Student: The target is a globin-sensor domain-containing protein from Thermodesulfobacteriota.

Target sequence: MTIKPNDFDISNLDSEMAADRHCSNLLKQFHQQLLKEEIDTLEAGQLAHGADYFLRDFIIADRRQNIFKIDPVHIKQFAGHWYIIKNLEPNIKELATILQGVAVFYSYLLQLNCIEQTRHDQIISATAELNFYQQRIDQFWDICDDGYHAWRGACPLPSID

Starting minibinder: MMTDEERYIEYIERRRGRRRLQRMLIKLAKEANPEMRDFLIEIAKEAKKEMKADGDDDDDDDFDYLSVLLAALRQ

Folding the sequences together gives this model.
Amino acid sequence: MTIKPNDFDISNLDSEMAADRHCSNLLKQFHQQLLKEEIDTLEAGQLAHGADYFLRDFIIADRRQNIFKIDPVHIKQFAGHWYIIKNLEPNIKELATILQGVAVFYSYLLQLNCIEQTRHDQIISATAELNFYQQRIDQFWDICDDGYHAWRGACPLPSID
Amino acid sequence: MMTDEERYIEYIERRRGRRRLQRMLIKLAKEANPEMRDFLIEIAKEAKKEMKADGDDDDDDDFDYLSVLLAALRQ
Repeated sequence: MTIKPNDFDISNLDSEMAADRHCSNLLKQFHQQLLKEEIDTLEAGQLAHGADYFLRDFIIADRRQNIFKIDPVHIKQFAGHWYIIKNLEPNIKELATILQGVAVFYSYLLQLNCIEQTRHDQIISATAELNFYQQRIDQFWDICDDGYHAWRGACPLPSID
Repeated sequence: MMTDEERYIEYIERRRGRRRLQRMLIKLAKEANPEMRDFLIEIAKEAKKEMKADGDDDDDDDFDYLSVLLAALRQ
């Protein structure tokens, strides 16, 4: 598969559906590469699944962004907000597992020369901020009265029009 | 009658539900003894049947994590 980053640009429903299909095929390629590196079969599946969840359900479906052009704020929006409100029992162990898949995937994109070193490094740094995400999860469980507004404001997830 | 956008949104919501189940199954499979592996194989088969019943399964370019899980459990 030849990777064309501009094929992942989203401007309407048709391009969103196309980006989703392209991303699924790229994730199949990513998973096959992990197997070639002799990573354990279940671990390879887990890494690909974590990346898939972030890329297709959040970046493409919720943010309508090109996966090659994300910035570290998107990692914080996912891990510090969207993941927490979209899951029945958000927890740091599960989130860390997902973020590991994201990190390995973006390292794969760097190996393919599909993103710049600076962008890769910023993304990896954002996936590693587990203490911050743990605090976000703890604070979510402690929300009372009007606290939800303040919680949302501390790590914003802007609406996309 | 549903628009194309509404059908896509419903598909995305179903996919998100499947992703939650898949995360749980992969986690359990990593810790499974032989009896648990047999149980997980049956759960994964049922999940694939439900995906077919929803019409989400065949020519979809979606990455099939249930098949990855089944292959790993059967080795």

How does the binder sit?

Tutor: Its first helix runs from Tyr8, against the target's Leu13, Glu16 and Met17, to Ala29, against Leu42. In between, its arginines pair with the target's Asp20, Asp52, Asp57 and Glu94. Its third helix lies against the target's Lys28, His31 and Ala48. All structures and binding effects here are computed, not measured.

Student: Would valine 68 to histidine hurt the binder's grip?

Tutor: Yes, predicted binding weakens greatly. Val68 rests against the target's His31, and the variant has no reliable pose. A larger, polar ring may fit poorly there.

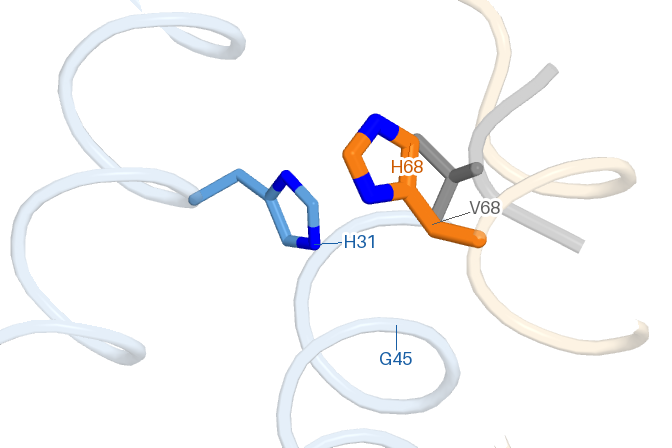
Valine 68 to histidine near His31 and Gly45, with the old side chain gray, the new orange and target residues blue. Only one of the repeated predictions is pictured each time, with dashes for its possible hydrogen bonds; the text goes by what most predictions agree on, which may be fewer bonds.

Student: Would you keep or drop tyrosine 8 to phenylalanine, arginine 23 to histidine, aspartate 61 to serine and valine 68 to alanine, together?

Tutor: Drop them; predicted binding suffers badly. No convincing pose emerges. Arg23's salt bridge to the target's Glu94 is a possible loss, but no substitution can be singled out.

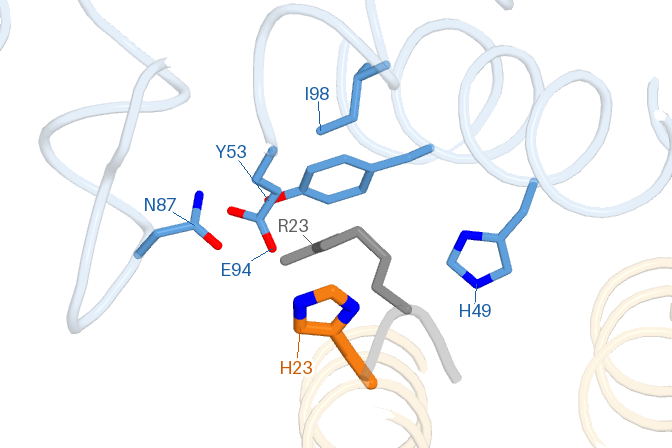
Arginine 23 to histidine near the target's His49, Asn87 and Glu94.

Student: Should I expect arginine 19 to proline, isoleucine 26 to glutamate, alanine 29 to glutamine and glutamine 75 to arginine to leave binding intact?

Tutor: Expect a large change for the worse, with no settled pose. Proline could disrupt the helix, and glutamate puts charge where Ile26 meets the target's Gln46 and His49, though neither is tested alone.

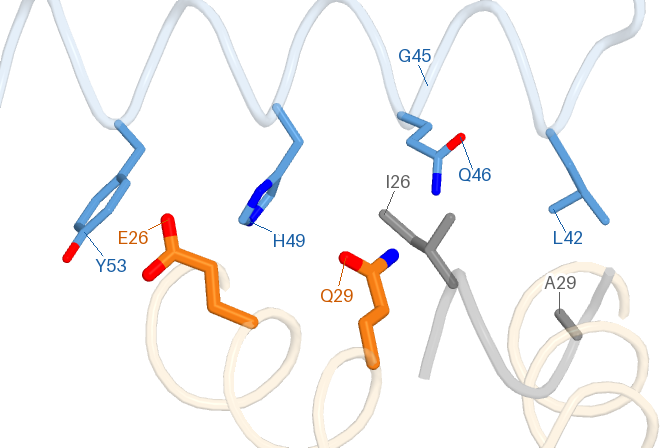
Isoleucine 26 to glutamate and alanine 29 to glutamine, overlaid on the earlier pose near the target's Leu42, Gln46 and His49.

Student: Could alanine 72 to serine give a tighter hold?

Tutor: No, the predicted hold is looser. Ala72 touches the target's Thr41 and Leu42, while serine keeps only Leu42. A hydroxyl probably suits this nonpolar contact less well.

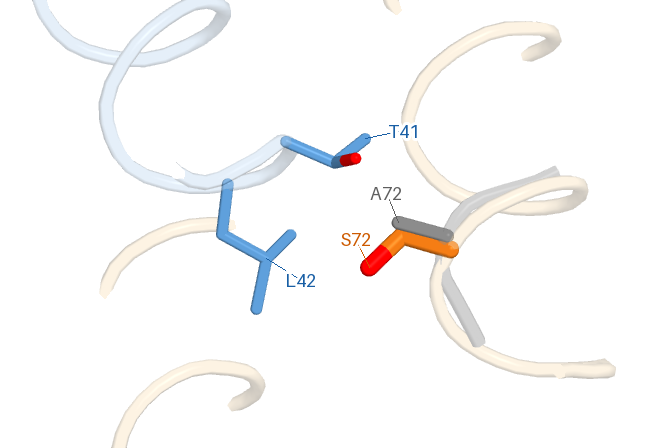
Alanine 72 to serine beside the target's Thr41 and Leu42.

Student: With arginine 15 to histidine, arginine 20 to serine, arginine 23 to leucine and alanine 72 to histidine, is binding weaker or stronger?

Tutor: Much weaker, the predictions say, and the pose is uncertain. Together they remove the arginines pairing with the target's Asp20, Asp57 and Glu94, which may be costly.

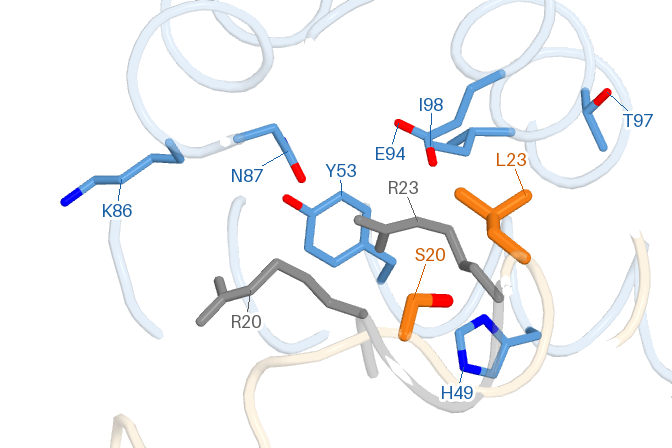
Arginine 23 to leucine and arginine 20 to serine, overlaid on the earlier pose near the target's His49, Asn87 and Glu94.

Student: Would arginine 19 to tryptophan hurt the grip?

Tutor: No, it improves the predicted grip and becomes the running best. Arg19 pairs with the target's Asp52 but sits near the like-charged Arg56. Tryptophan hydrogen-bonds to the target's His49 and packs against His49, Tyr53 and Ile98, so filling this partly nonpolar site seems worth the salt bridge. The binder's Arg20 also gains bonds to the target's Asn87 and Glu94.

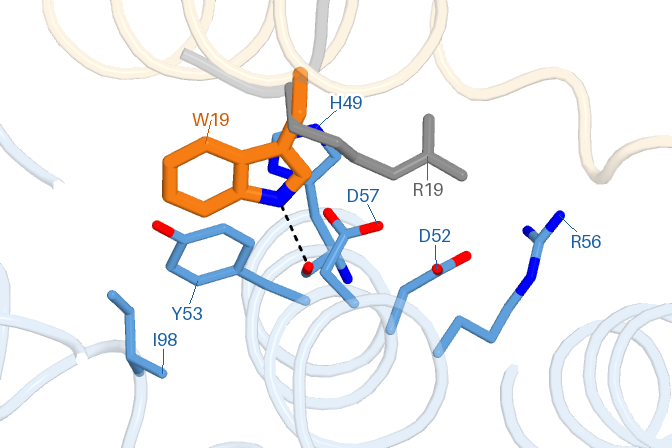
Arginine 19 to tryptophan among the target's His49, Tyr53 and Ile98.

Student: Would you keep arginine 20 to glutamate?

Tutor: Drop it; predicted binding suffers. Those new bonds disappear, and glutamate only grazes the target's Asn87. An acid is probably unwelcome near the target's Glu94, even though the binder's Arg23 takes over the salt bridge.

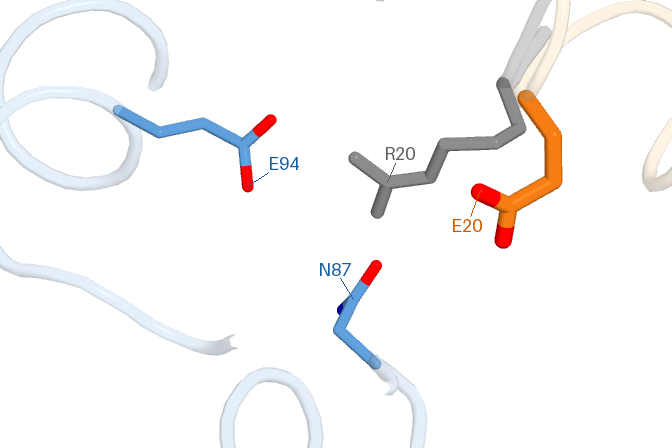
Arginine 20 to glutamate near the target's Asn87 and Glu94.

Student: Should glutamine 75 to phenylalanine leave binding intact, or change it?

Tutor: Change it, much for the worse in the prediction. Gln75 only brushes the target's Thr41, and phenylalanine makes no lasting contact. The binder's Arg20 loses its bonds, but the local contacts don't explain so large a drop.

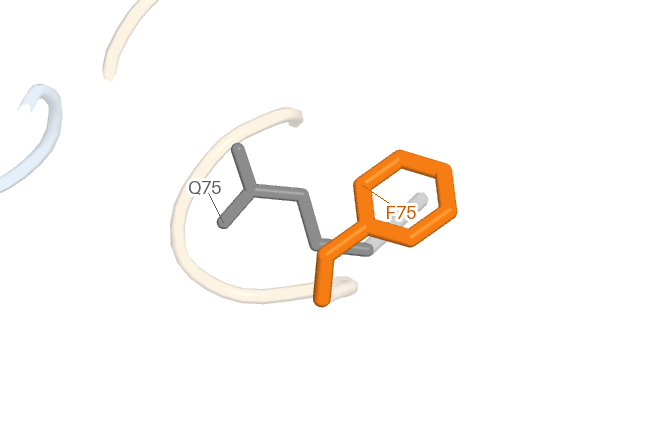
Glutamine 75 to phenylalanine, with the old binder overlaid on the new pose and no target residue close enough to draw.

Student: Could isoleucine 26 to phenylalanine tighten the hold?

Tutor: Yes, the predicted hold is tighter, making this the running best. The ring keeps isoleucine's contacts with the target's Gln46 and His49 and adds Leu42 and Gly45. Glycine's lack of a side chain probably leaves room for it.

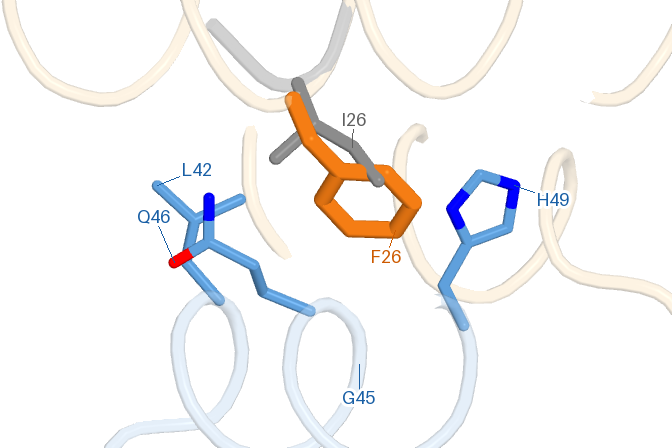
Isoleucine 26 to phenylalanine against the target's Leu42, Gly45, Gln46 and His49.

Student: Would glutamate 5 to lysine, arginine 23 to glycine, lysine 27 to alanine and aspartate 62 to leucine bind weaker than the running best, or stronger?

Tutor: Stronger, by prediction, so all carry forward. Lys5 still touches the target's Leu13, and Ala27 skims Gln46. Gly23 trades contact with the target's Glu94 for a backbone hydrogen bond to His49, while the binder's Arg20 regains Glu94 and Asn87. Leu62 packs against the target's Asp52, giving up a salt bridge to Arg56 but removing a like charge near Asp20. The credit can't be divided.

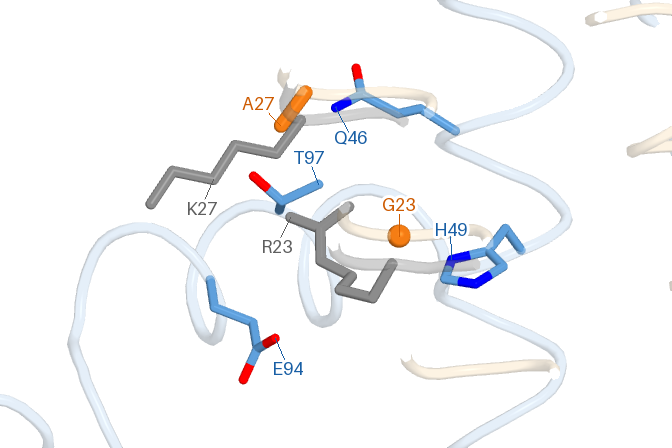
Arginine 23 to glycine and lysine 27 to alanine near the target's Gln46, His49 and Glu94.

Student: Would tyrosine 65 to phenylalanine hurt the grip?

Tutor: Yes, predicted binding falls sharply. Tyr65 lies against the target's His31, Ala48 and His49, whereas phenylalanine holds no stable contact. The hydroxyl may help seat the ring, although it shows no hydrogen bond to the target in the running best.

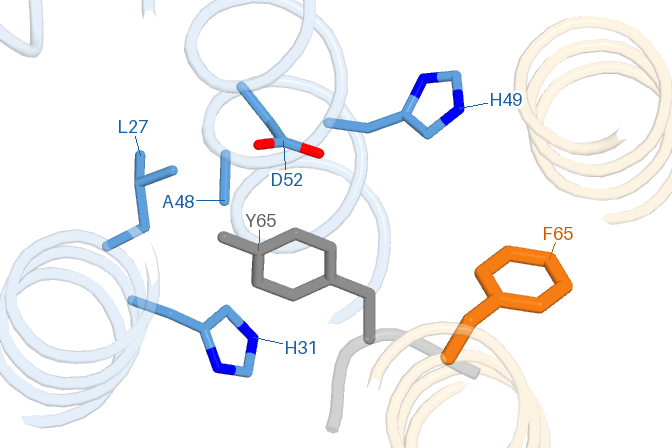
Tyrosine 65 to phenylalanine near the target's His31, Ala48 and His49.

Student: Keep or drop alanine 29 to leucine?

Tutor: Drop it; modelled binding suffers greatly. Alanine sits against the target's Leu42, yet leucine scarcely reaches it, and the binder's Lys30 loses its hydrogen bond to the target's Gln46. Extra bulk may push the helix away.

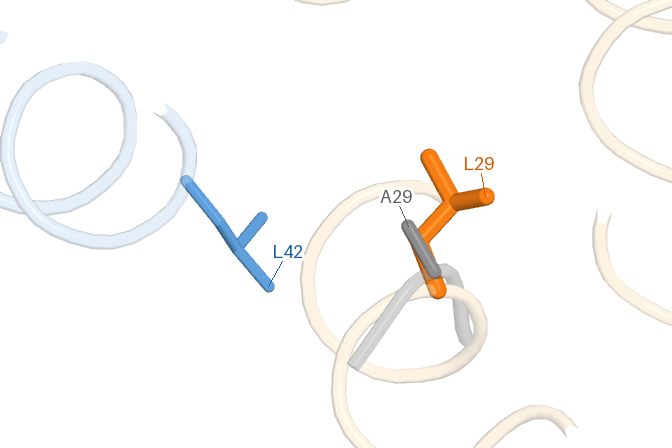
Alanine 29 to leucine beside the target's Leu42.

Student: Should arginine 15 to methionine, arginine 16 to lysine, aspartate 61 to glutamate and alanine 72 to isoleucine leave binding intact?

Tutor: No, expect it to worsen greatly, with no dependable pose. Methionine cannot replace Arg15's salt bridges to the target's Asp20 and Asp57, though the other substitutions may contribute.

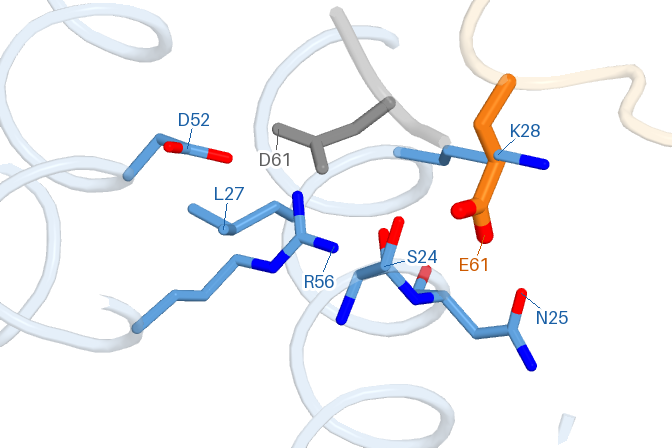
Aspartate 61 to glutamate, overlaid on the earlier pose near the target's Ser24, Lys28 and Arg56.

Student: Could isoleucine 12 to leucine, lysine 30 to leucine, aspartate 64 to proline and tyrosine 65 to glutamate tighten the hold?

Tutor: No, the predicted hold is far looser. Position 12 stays marginal, and Leu30 swaps a hydrogen bond for packing on the target's Leu42 and Gln46. Pro64 and Glu65 lose their contacts with the target. Losing Tyr65 fits the phenylalanine result, but isn't isolated here.

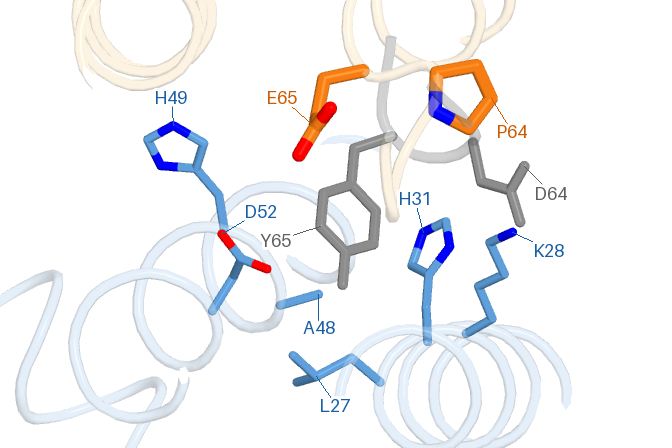
Tyrosine 65 to glutamate and aspartate 64 to proline near the target's Lys28, His31 and His49.

Student: Would tyrosine 8 to isoleucine bind weaker or stronger?

Tutor: Most likely far weaker, as no trustworthy pose is predicted. Tyr8 covers the target's Leu13, Glu16 and Met17 and hydrogen-bonds to Glu16. Isoleucine lacks the hydroxyl and probably the reach.

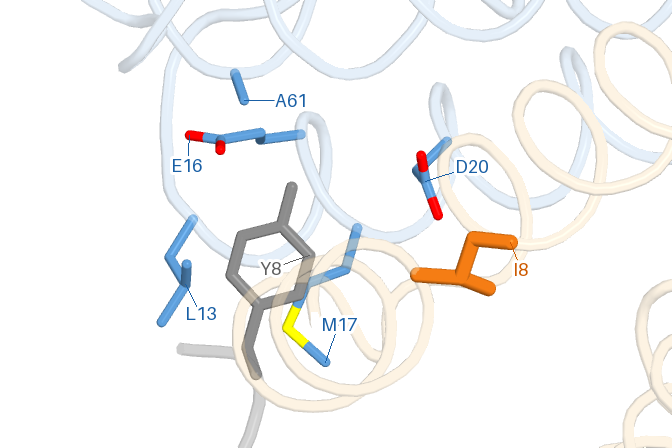
Tyrosine 8 to isoleucine, overlaid on the earlier pose near the target's Leu13, Glu16 and Met17.

Student: Would aspartate 61 to phenylalanine hurt the grip?

Tutor: Yes, it weakens predicted binding. The ring adds packing on the target's His31, Ala48 and Asp52, but forfeits aspartate's side-chain hydrogen bond to Ser24 and salt bridge to Arg56. Those polar bonds appear to matter more.

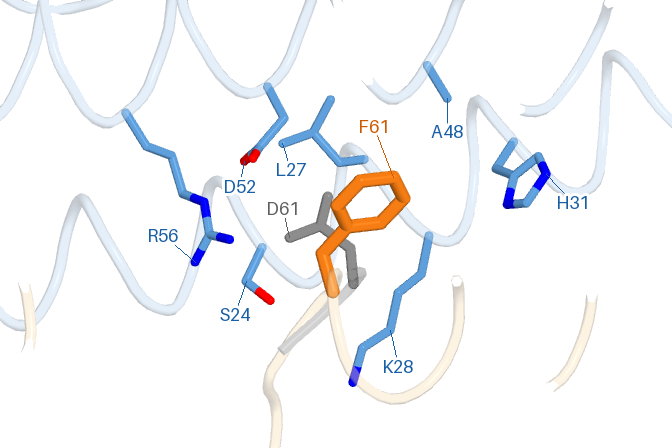
Aspartate 61 to phenylalanine near the target's Ser24, His31 and Arg56.

Student: Keep or drop aspartate 59 to glutamate?

Tutor: Either way; predicted binding hardly shifts, so the running best stays. This loop residue exchanges contact with the target's Arg21 for a backbone hydrogen bond to Ser24, and keeps its charge.

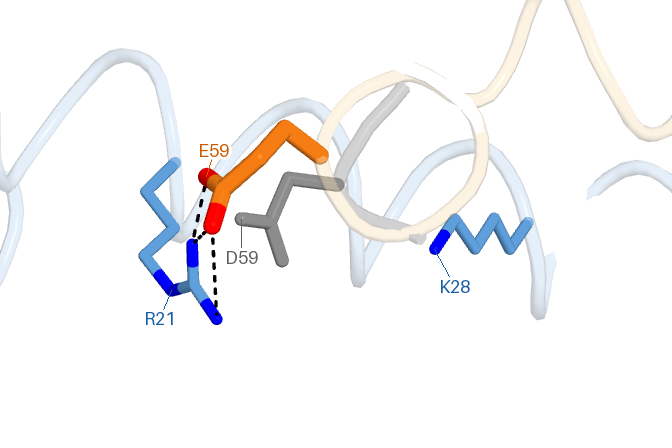
Aspartate 59 to glutamate near the target's Arg21 and Lys28.

Student: Should valine 68 to phenylalanine leave binding intact?

Tutor: No, expect a large change for the worse. The ring keeps the target's His31 and adds Gly45, but the binder's Arg15 and Gly23 lose bonds to the target's Asp20 and His49. As with histidine, bulk may unseat the binder.

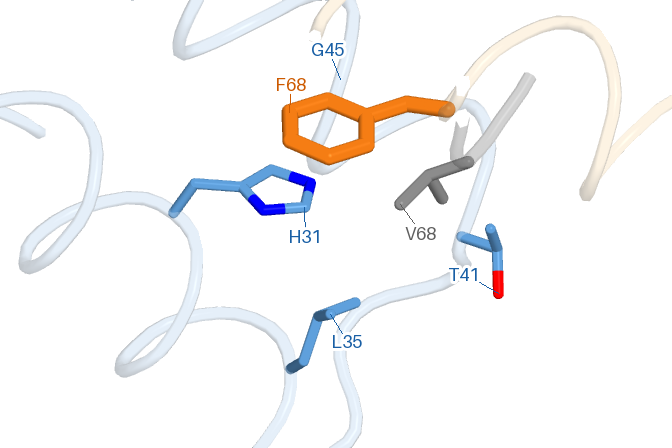
Valine 68 to phenylalanine near the target's His31 and Gly45.

Student: Could arginine 16 to alanine, lysine 30 to glutamate, aspartate 59 to tyrosine and aspartate 61 to arginine tighten the hold?

Tutor: No, the predicted hold is much looser, without a clear pose. Alanine can't pair with the target's Asp57, and Arg61 would bring positive charge near the target's Lys28 and Arg56. Either could contribute.

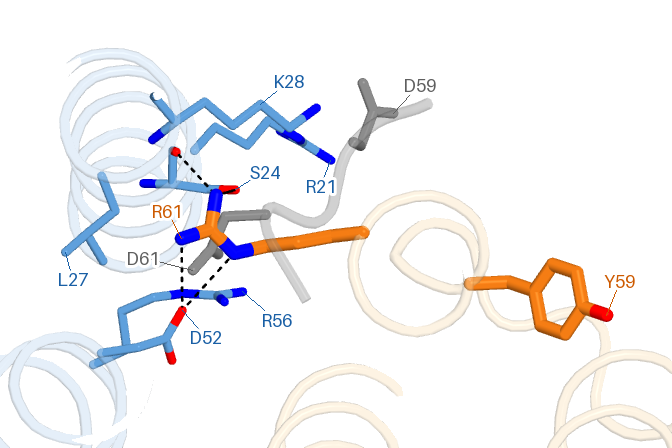
Aspartate 61 to arginine and aspartate 59 to tyrosine, overlaid on the earlier pose near the target's Arg21, Lys28 and Arg56.

Student: Which candidate is best overall?

Tutor: The one carrying Lys5, Trp19, Gly23, Phe26, Ala27 and Leu62. It has a confidently modelled interface and far better predicted binding than the start.

Final sequence: MMTDKERYIEYIERRRGRWRLQGMLFALAKEANPEMRDFLIEIAKEAKKEMKADGDDDDDDLFDYLSVLLAALRQ

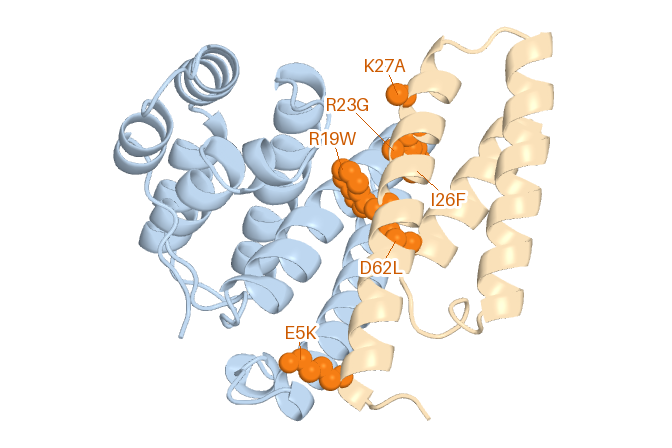
The final complex, with the target pale blue, the binder pale orange and side chains that differ from the start as orange spheres.

Student: So what does this target want?

Tutor: The predictions favor aromatic rings around its His49: the binder's Trp19 reaching Tyr53 and Ile98, Phe26 over Gly45, and Tyr65, hydroxyl included, beside His31. The binder's Tyr8 suits the target's Leu13, Glu16 and Met17.

They also favor complementary charges: the binder's Arg20 by the target's Glu94, and Asp61 by Ser24 and Arg56. The binder's Arg15 and Arg16 pair with the target's Asp57, though they change only alongside other substitutions.

Near the target's Leu42 and His31, the favored side chains are small and nonpolar: Ala29, Ala72 and Val68. Avoid bulk at binder positions 29 and 68, serine at 72, an acid at 20, and phenylalanine at 61, 65 or 75.